# Side-chain replacements in a minibinder against a cupin domain

The target is a Cupin type-2 domain-containing protein.

Target sequence: MSPALPEPGAPRPEPVRTRVTNLYEGLLRDVTGDHGGTGTIRAHRAYPGAGAGAPVAFIDLVVLPPGTSIGPHQHADDEETYVILSGRGRMTLDGEEFTVRAGDVVPNRPHGEHGLANDGDEDITLLVFEVGPLGGAG

Starting binder sequence: GPLSPMAQMLIIIIAIVAAMAERAKKKLKKAKKKGASKKEIKKAKKRYEDLERSLDRLYEELEERLNQ

All structures and binding effects described here are computed predictions, not experimental measurements.

## Contacts along both binder helices

Round 1 combines I12V, R53N and E61K in the binder, and the variant scores far below the starting sequence. Originally, I12 grazes target I59 and E61 grazes target P107, while R53 hydrogen bonds to the backbone of target A102 and rests against G103. The shorter asparagine may lose that bond, but the variant has no reliable modelled placement to show it.

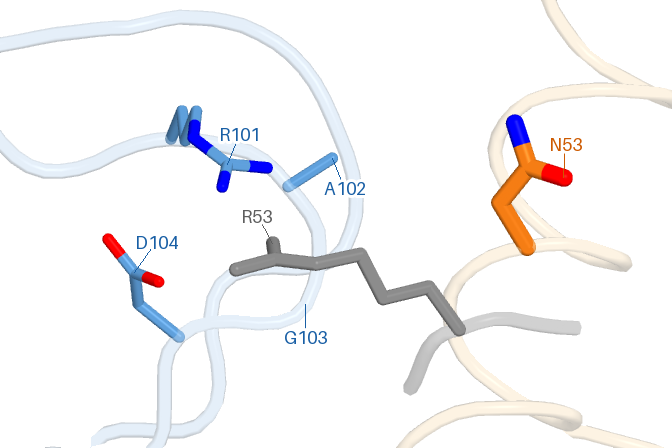
R53N near target R101, A102, G103 and D104, with the old side chain gray, the new one orange and target residues blue. The close-ups each come from a single predicted structure, whose polar contacts are dashed; a bond that most other predictions lack is treated as absent in the text.

In round 2, P5I, S54M and E61K are together predicted to weaken binding greatly. Binder P5 lies against target P55, and the small S54 lightly touches target V83, I84, G103 and V105. Methionine could crowd that spot, although the new contacts are uncertain and the other replacements may contribute.

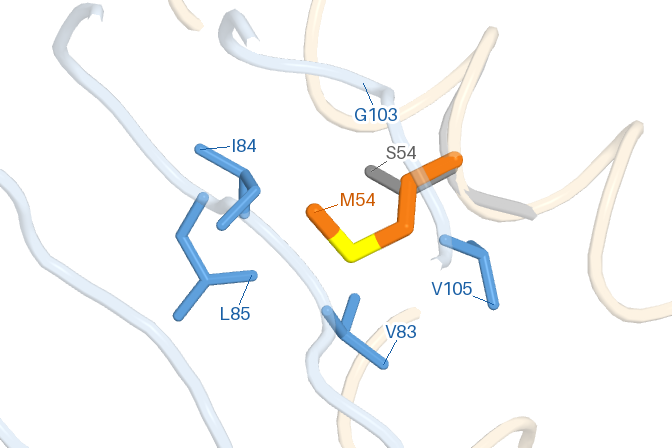
S54M overlaid on the earlier pose, beside target V83, I84, L85, G103 and V105.

Round 3 makes E61D alone and scores far below the start. Aspartate keeps the charge and is just one methylene shorter, yet the binder no longer docks convincingly. The glancing contact of E61 with target P107 does not explain so large a loss.

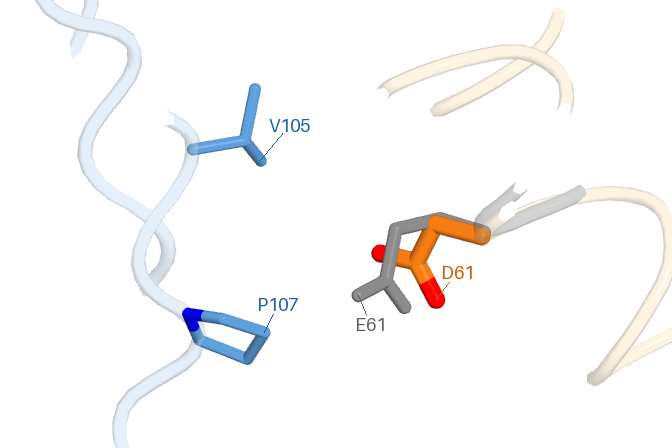
E61D overlaid on the earlier pose, with target V105 and P107.

With Q8V, L10M and I12F, the round 4 variant is predicted to bind much more weakly. Binder Q8 has no persistent partner, while L10 and I12 only brush target F129 and I59, respectively. Added hydrophobic surface is evidently not enough here, and the variant's position is too uncertain to identify a cause.

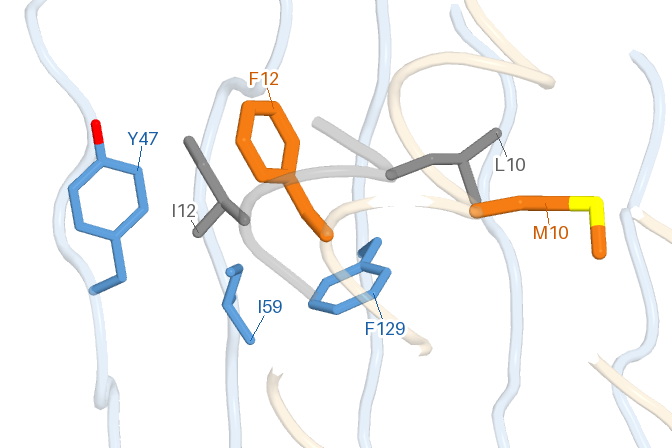
L10M and I12F with target Y47, I59 and F129.

Round 5 introduces I13V, which is predicted to bind more tightly and becomes the parent sequence for further replacements. Valine keeps isoleucine's packing against target I59 and F129, and binder S54 gains a hydrogen bond to the backbone of target G103. Trimming one carbon may let the helices settle better while still covering this nonpolar patch.

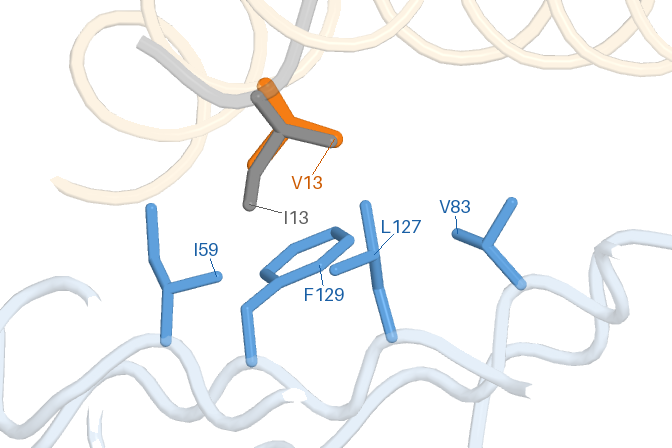
I13V among target I59, V83, L127 and F129.

## Around target A102 and E79

In round 6, D50M scores far below the parent sequence. Binder D50 sits against A102 in a target loop, and the methionine variant finds no dependable binding position. A short acidic side chain may suit this loop, which also carries the basic R101, better than a long nonpolar one.

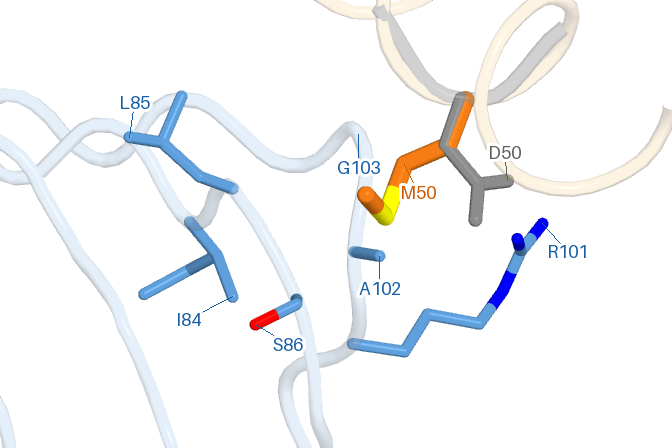
D50M overlaid on the earlier pose, near target L85, R101, A102 and G103.

Round 7 brings M6I, D50A and L51F, and predicted binding is much weaker. In the parent, M6 lies across target E79, F129 and V131, D50 meets target A102, and L51 skims target L85. Branched isoleucine may follow the surface less well than flexible methionine, but the new complex is uncertain and the effects cannot be separated.

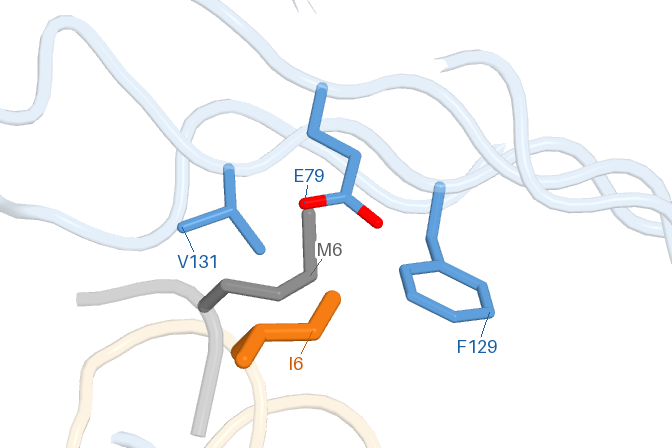
M6I beside target E79, F129 and V131.

R65Y, the only replacement in round 8, scores far below the parent sequence. It removes the salt bridge between binder R65 and target E79, and no trustworthy arrangement emerges. In this sequence background, neutral tyrosine apparently cannot make up for the lost charge pair.

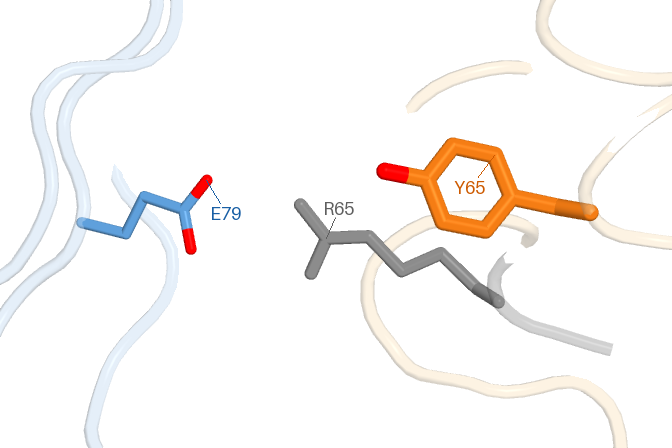
R65Y with target E79.

Round 9 pairs M6Y with V13M and is predicted to bind far more weakly. Both parent residues rest on target F129, with M6 also reaching target E79 and V131, and V13 reaching target I59. Enlarging both could overfill this shared surface, although the new contacts are unresolved.

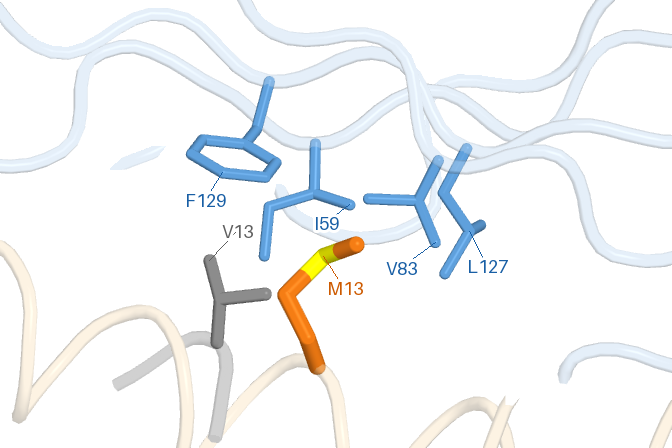
V13M among target I59, V83, L127 and F129.

In round 10, I16T with R53T scores below the parent sequence. Binder T16 loses isoleucine's light contacts with target I59 and L127. T53 still lies against target G103 and removes a positive charge from beside target R101. Any relief from repulsion seems outweighed, perhaps by lost nonpolar surface at position 16 or shorter reach at 53.

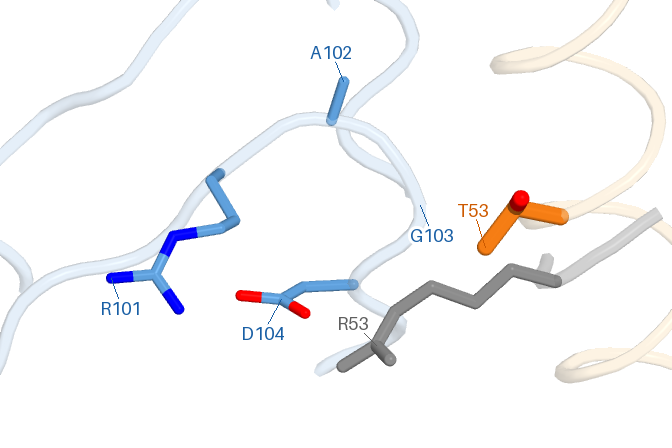
R53T near target R101, A102, G103 and D104.

## The target's R19 loop and V105 strand

Round 11 combines I12D and R65Y, and the variant is predicted to bind more tightly, so both are carried forward. The binder shifts on the target. Where I12 lay against target Y47, D12 forms a salt bridge with target R19 and touches V20, while Y65 replaces the salt bridge to target E79 with a hydrogen bond. Binder V13 and I16 gain packing against target L127 and L23, respectively. Since R65Y alone scores poorly, D12 appears to make the difference, possibly by favoring a position that accommodates tyrosine.

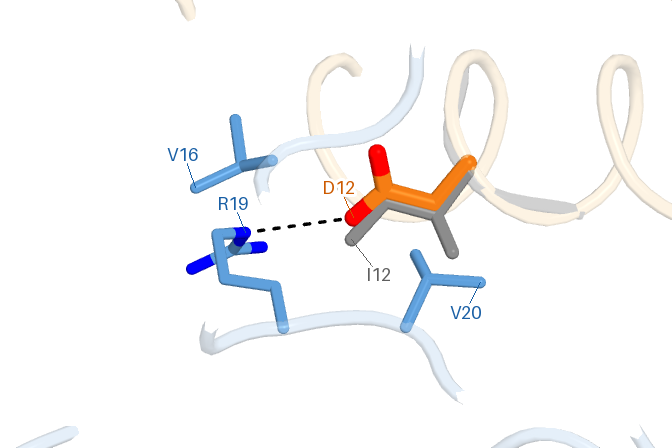
I12D with target V16, R19 and V20, the old binder overlaid on the new pose.

In round 12, R57Q scores far below the new parent sequence. Binder R57 lies against target V105, and the glutamine variant cannot be placed with confidence. That single contact offers no clear explanation for the size of the drop.

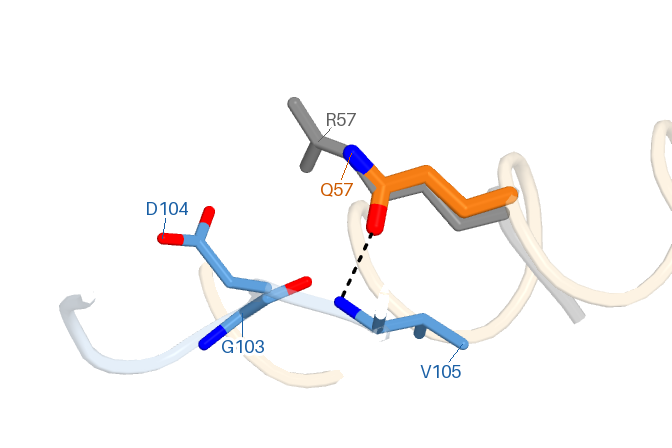
R57Q beside target G103, D104 and V105.

Round 13 makes D12Y, R53N and Q68T, giving much weaker predicted binding and no settled complex. Tyrosine cannot keep the salt bridge from D12 to target R19, and asparagine may not reach the target A102 backbone as R53 does. Either loss could matter. Binder Q68, at the chain's end, has no lasting contact to lose.

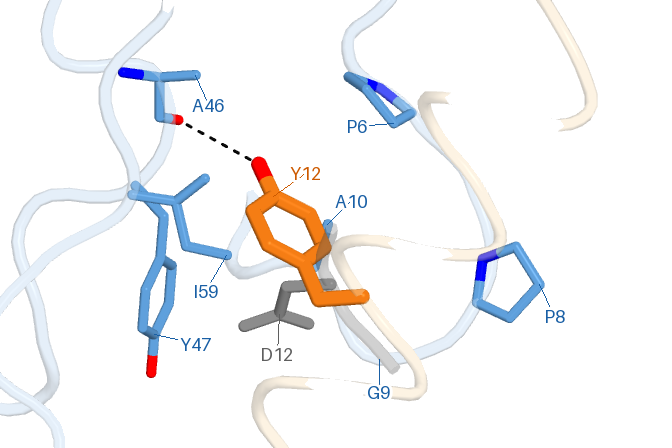
D12Y with target P6, P8, A46, Y47 and I59.

In round 14, L55F, R57Q and E64Y together score above the parent sequence, and all are retained. Q57 keeps the contact with target V105 and adds hydrogen bonds to the G103 and V105 backbone, a natural role for an amide beside a strand. Binder R53 also gains packing against target D104. Neither F55 nor Y64 steadily touches the target, whereas E64 had grazed target R109. Because R57Q alone scores far lower, one or both aromatic replacements probably help indirectly.

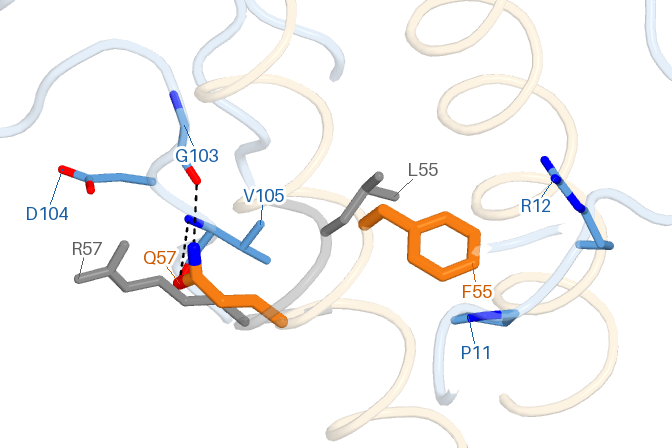
R57Q and L55F with target P11, R12, G103, D104 and V105.

## The surface around target F129

Round 15 introduces M6F, V13P and S54N, and the variant is predicted to bind far more weakly. In the parent, M6 contacts target E79 and V131, V13 covers target I59 and F129, and S54 hydrogen bonds to the target G103 backbone. Proline likely disturbs the first helix, though the larger side chains at 6 and 54 may also account for the uncertain docking.

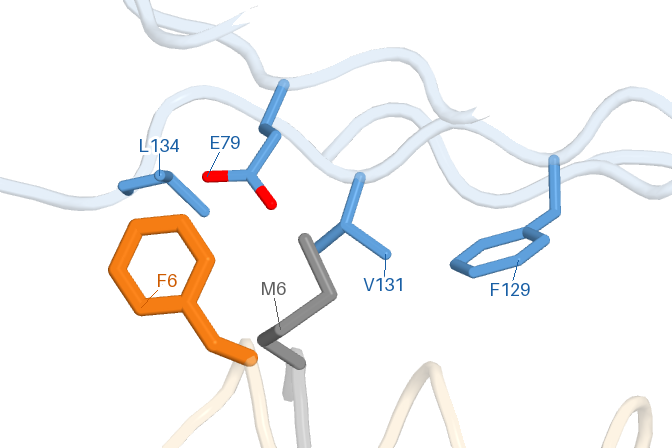
M6F overlaid on the earlier pose, near target E79, F129, V131 and L134.

D50L, Q57S and L58F put round 16 far below the parent sequence, with no reliable complex. Serine is probably too short for the hydrogen bonds Q57 makes to the target backbone, and phenylalanine may crowd target V105 and F129, where L58 fits. The acid beside target A102 is also lost again.

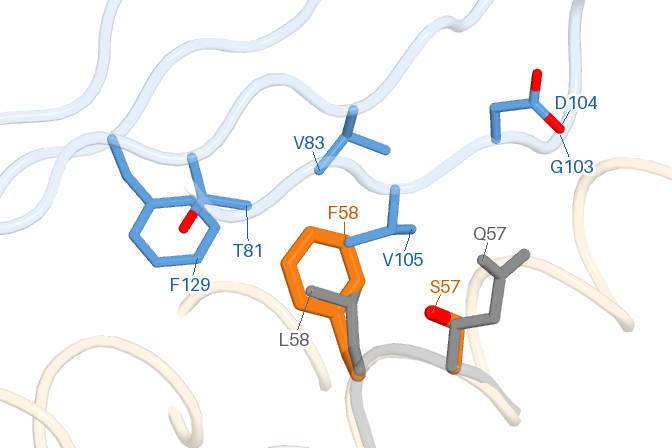
L58F and Q57S overlaid on the earlier pose, with target V83, G103, V105 and F129.

Round 17 combines Q8L, D12E and I16V, and predicted binding weakens sharply. In this parent, Q8 has no regular partner, D12 only brushes target R19 and Y47, and I16 rests on target V20. The replacements at 12 and 16 preserve chemistry but alter length, so reach may matter, although the variant's contacts cannot be established.

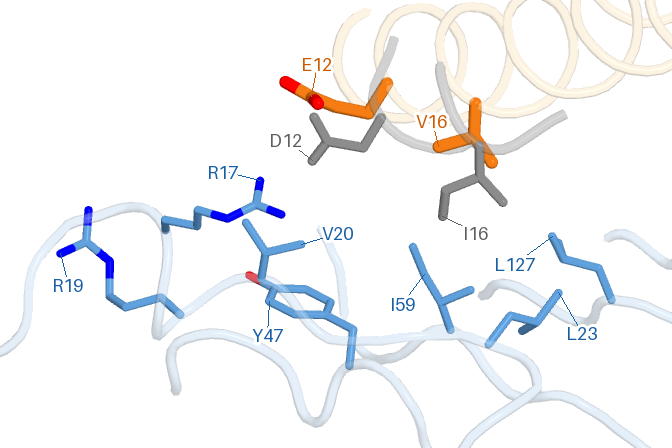
I16V and D12E near target R19, V20, L23 and Y47.

In round 18, M6Q alone scores far below the parent sequence. Methionine lies against target E79 and V131, whereas the glutamine variant lacks a well-defined binding position. The two side chains are similar in length, which suggests that this site needs methionine's nonpolar character.

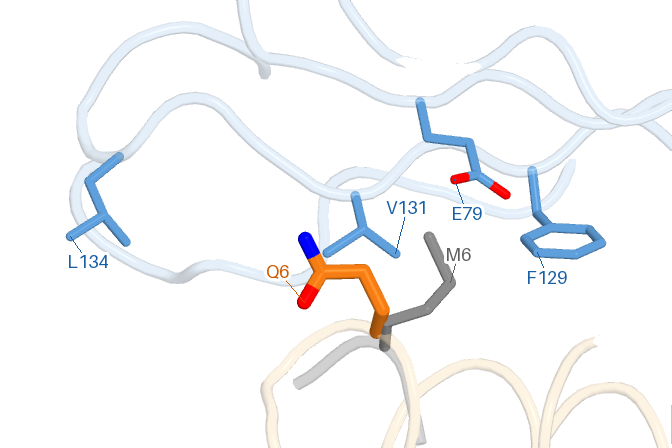
M6Q beside target E79, F129, V131 and L134.

Round 19 makes F55L, Q57K and E61F and is predicted to bind much more weakly. Lysine lacks the amide with which Q57 engages target G103 and V105. Phenylalanine removes a negative charge near target E79, but also the salt bridge from E61 to target R109. F55 has no stable target contact, yet an indirect effect is possible, and the poorly defined complex does not separate these causes.

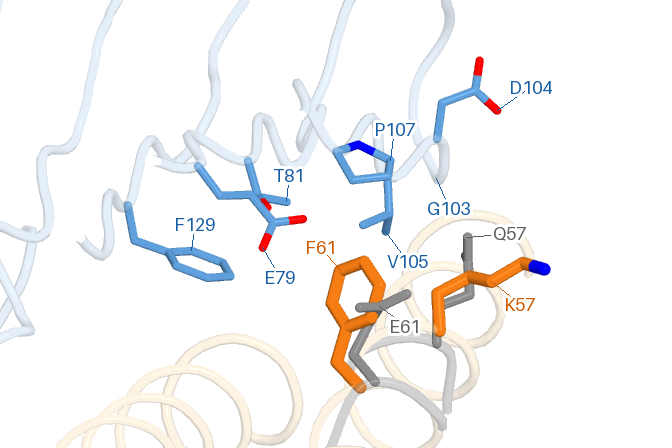
E61F and Q57K with target E79, G103, V105, P107 and F129.

## The whole interface

The best design is that of round 14, which carries I12D, I13V, L55F, R57Q, E64Y and R65Y. It scores far above the start, and its interface is modelled with confidence.

Final binder sequence: GPLSPMAQMLIDVIAIVAAMAERAKKKLKKAKKKGASKKEIKKAKKRYEDLERSFDQLYEELEYYLNQ

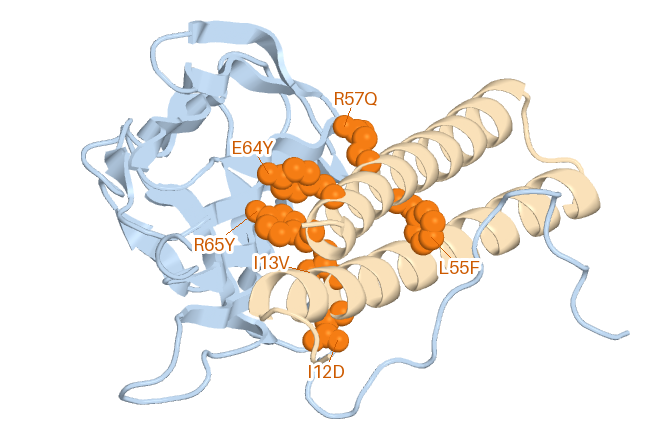
The final complex, with the target pale blue, the binder pale orange and side chains that differ from the start as orange spheres.

On the binder's first helix, the predictions favor a nonpolar face of moderate bulk. M6, M9, L10 and a compact V13 cover the target surface around I59, F129 and V131, while binder I16 and M20 meet target V20 and L85. Aspartate is favored at position 12, near target R19, although that contact is faint in the final model.

On the second helix, they favor polar side chains that reach the target backbone: R47 to target L85, R53 to A102, S54 to G103, and Q57 to G103 and V105. Binder R53 and E61 form salt bridges with target D104 and R109, and Y65 hydrogen bonds to target E79. Binder D50 rests on target A102, and L58 adds nonpolar packing against target V105 and F129.

The predictions disfavor glutamine at binder position 6, methionine at 50 and aspartate at 61, each tested alone. Combined replacements also suggest avoiding aromatics at 6, methionine or proline at 13, shorter residues at 53 and larger ones at 54 or 58. Y65 and Q57 each score poorly when introduced singly, and are favored only with their accompanying replacements.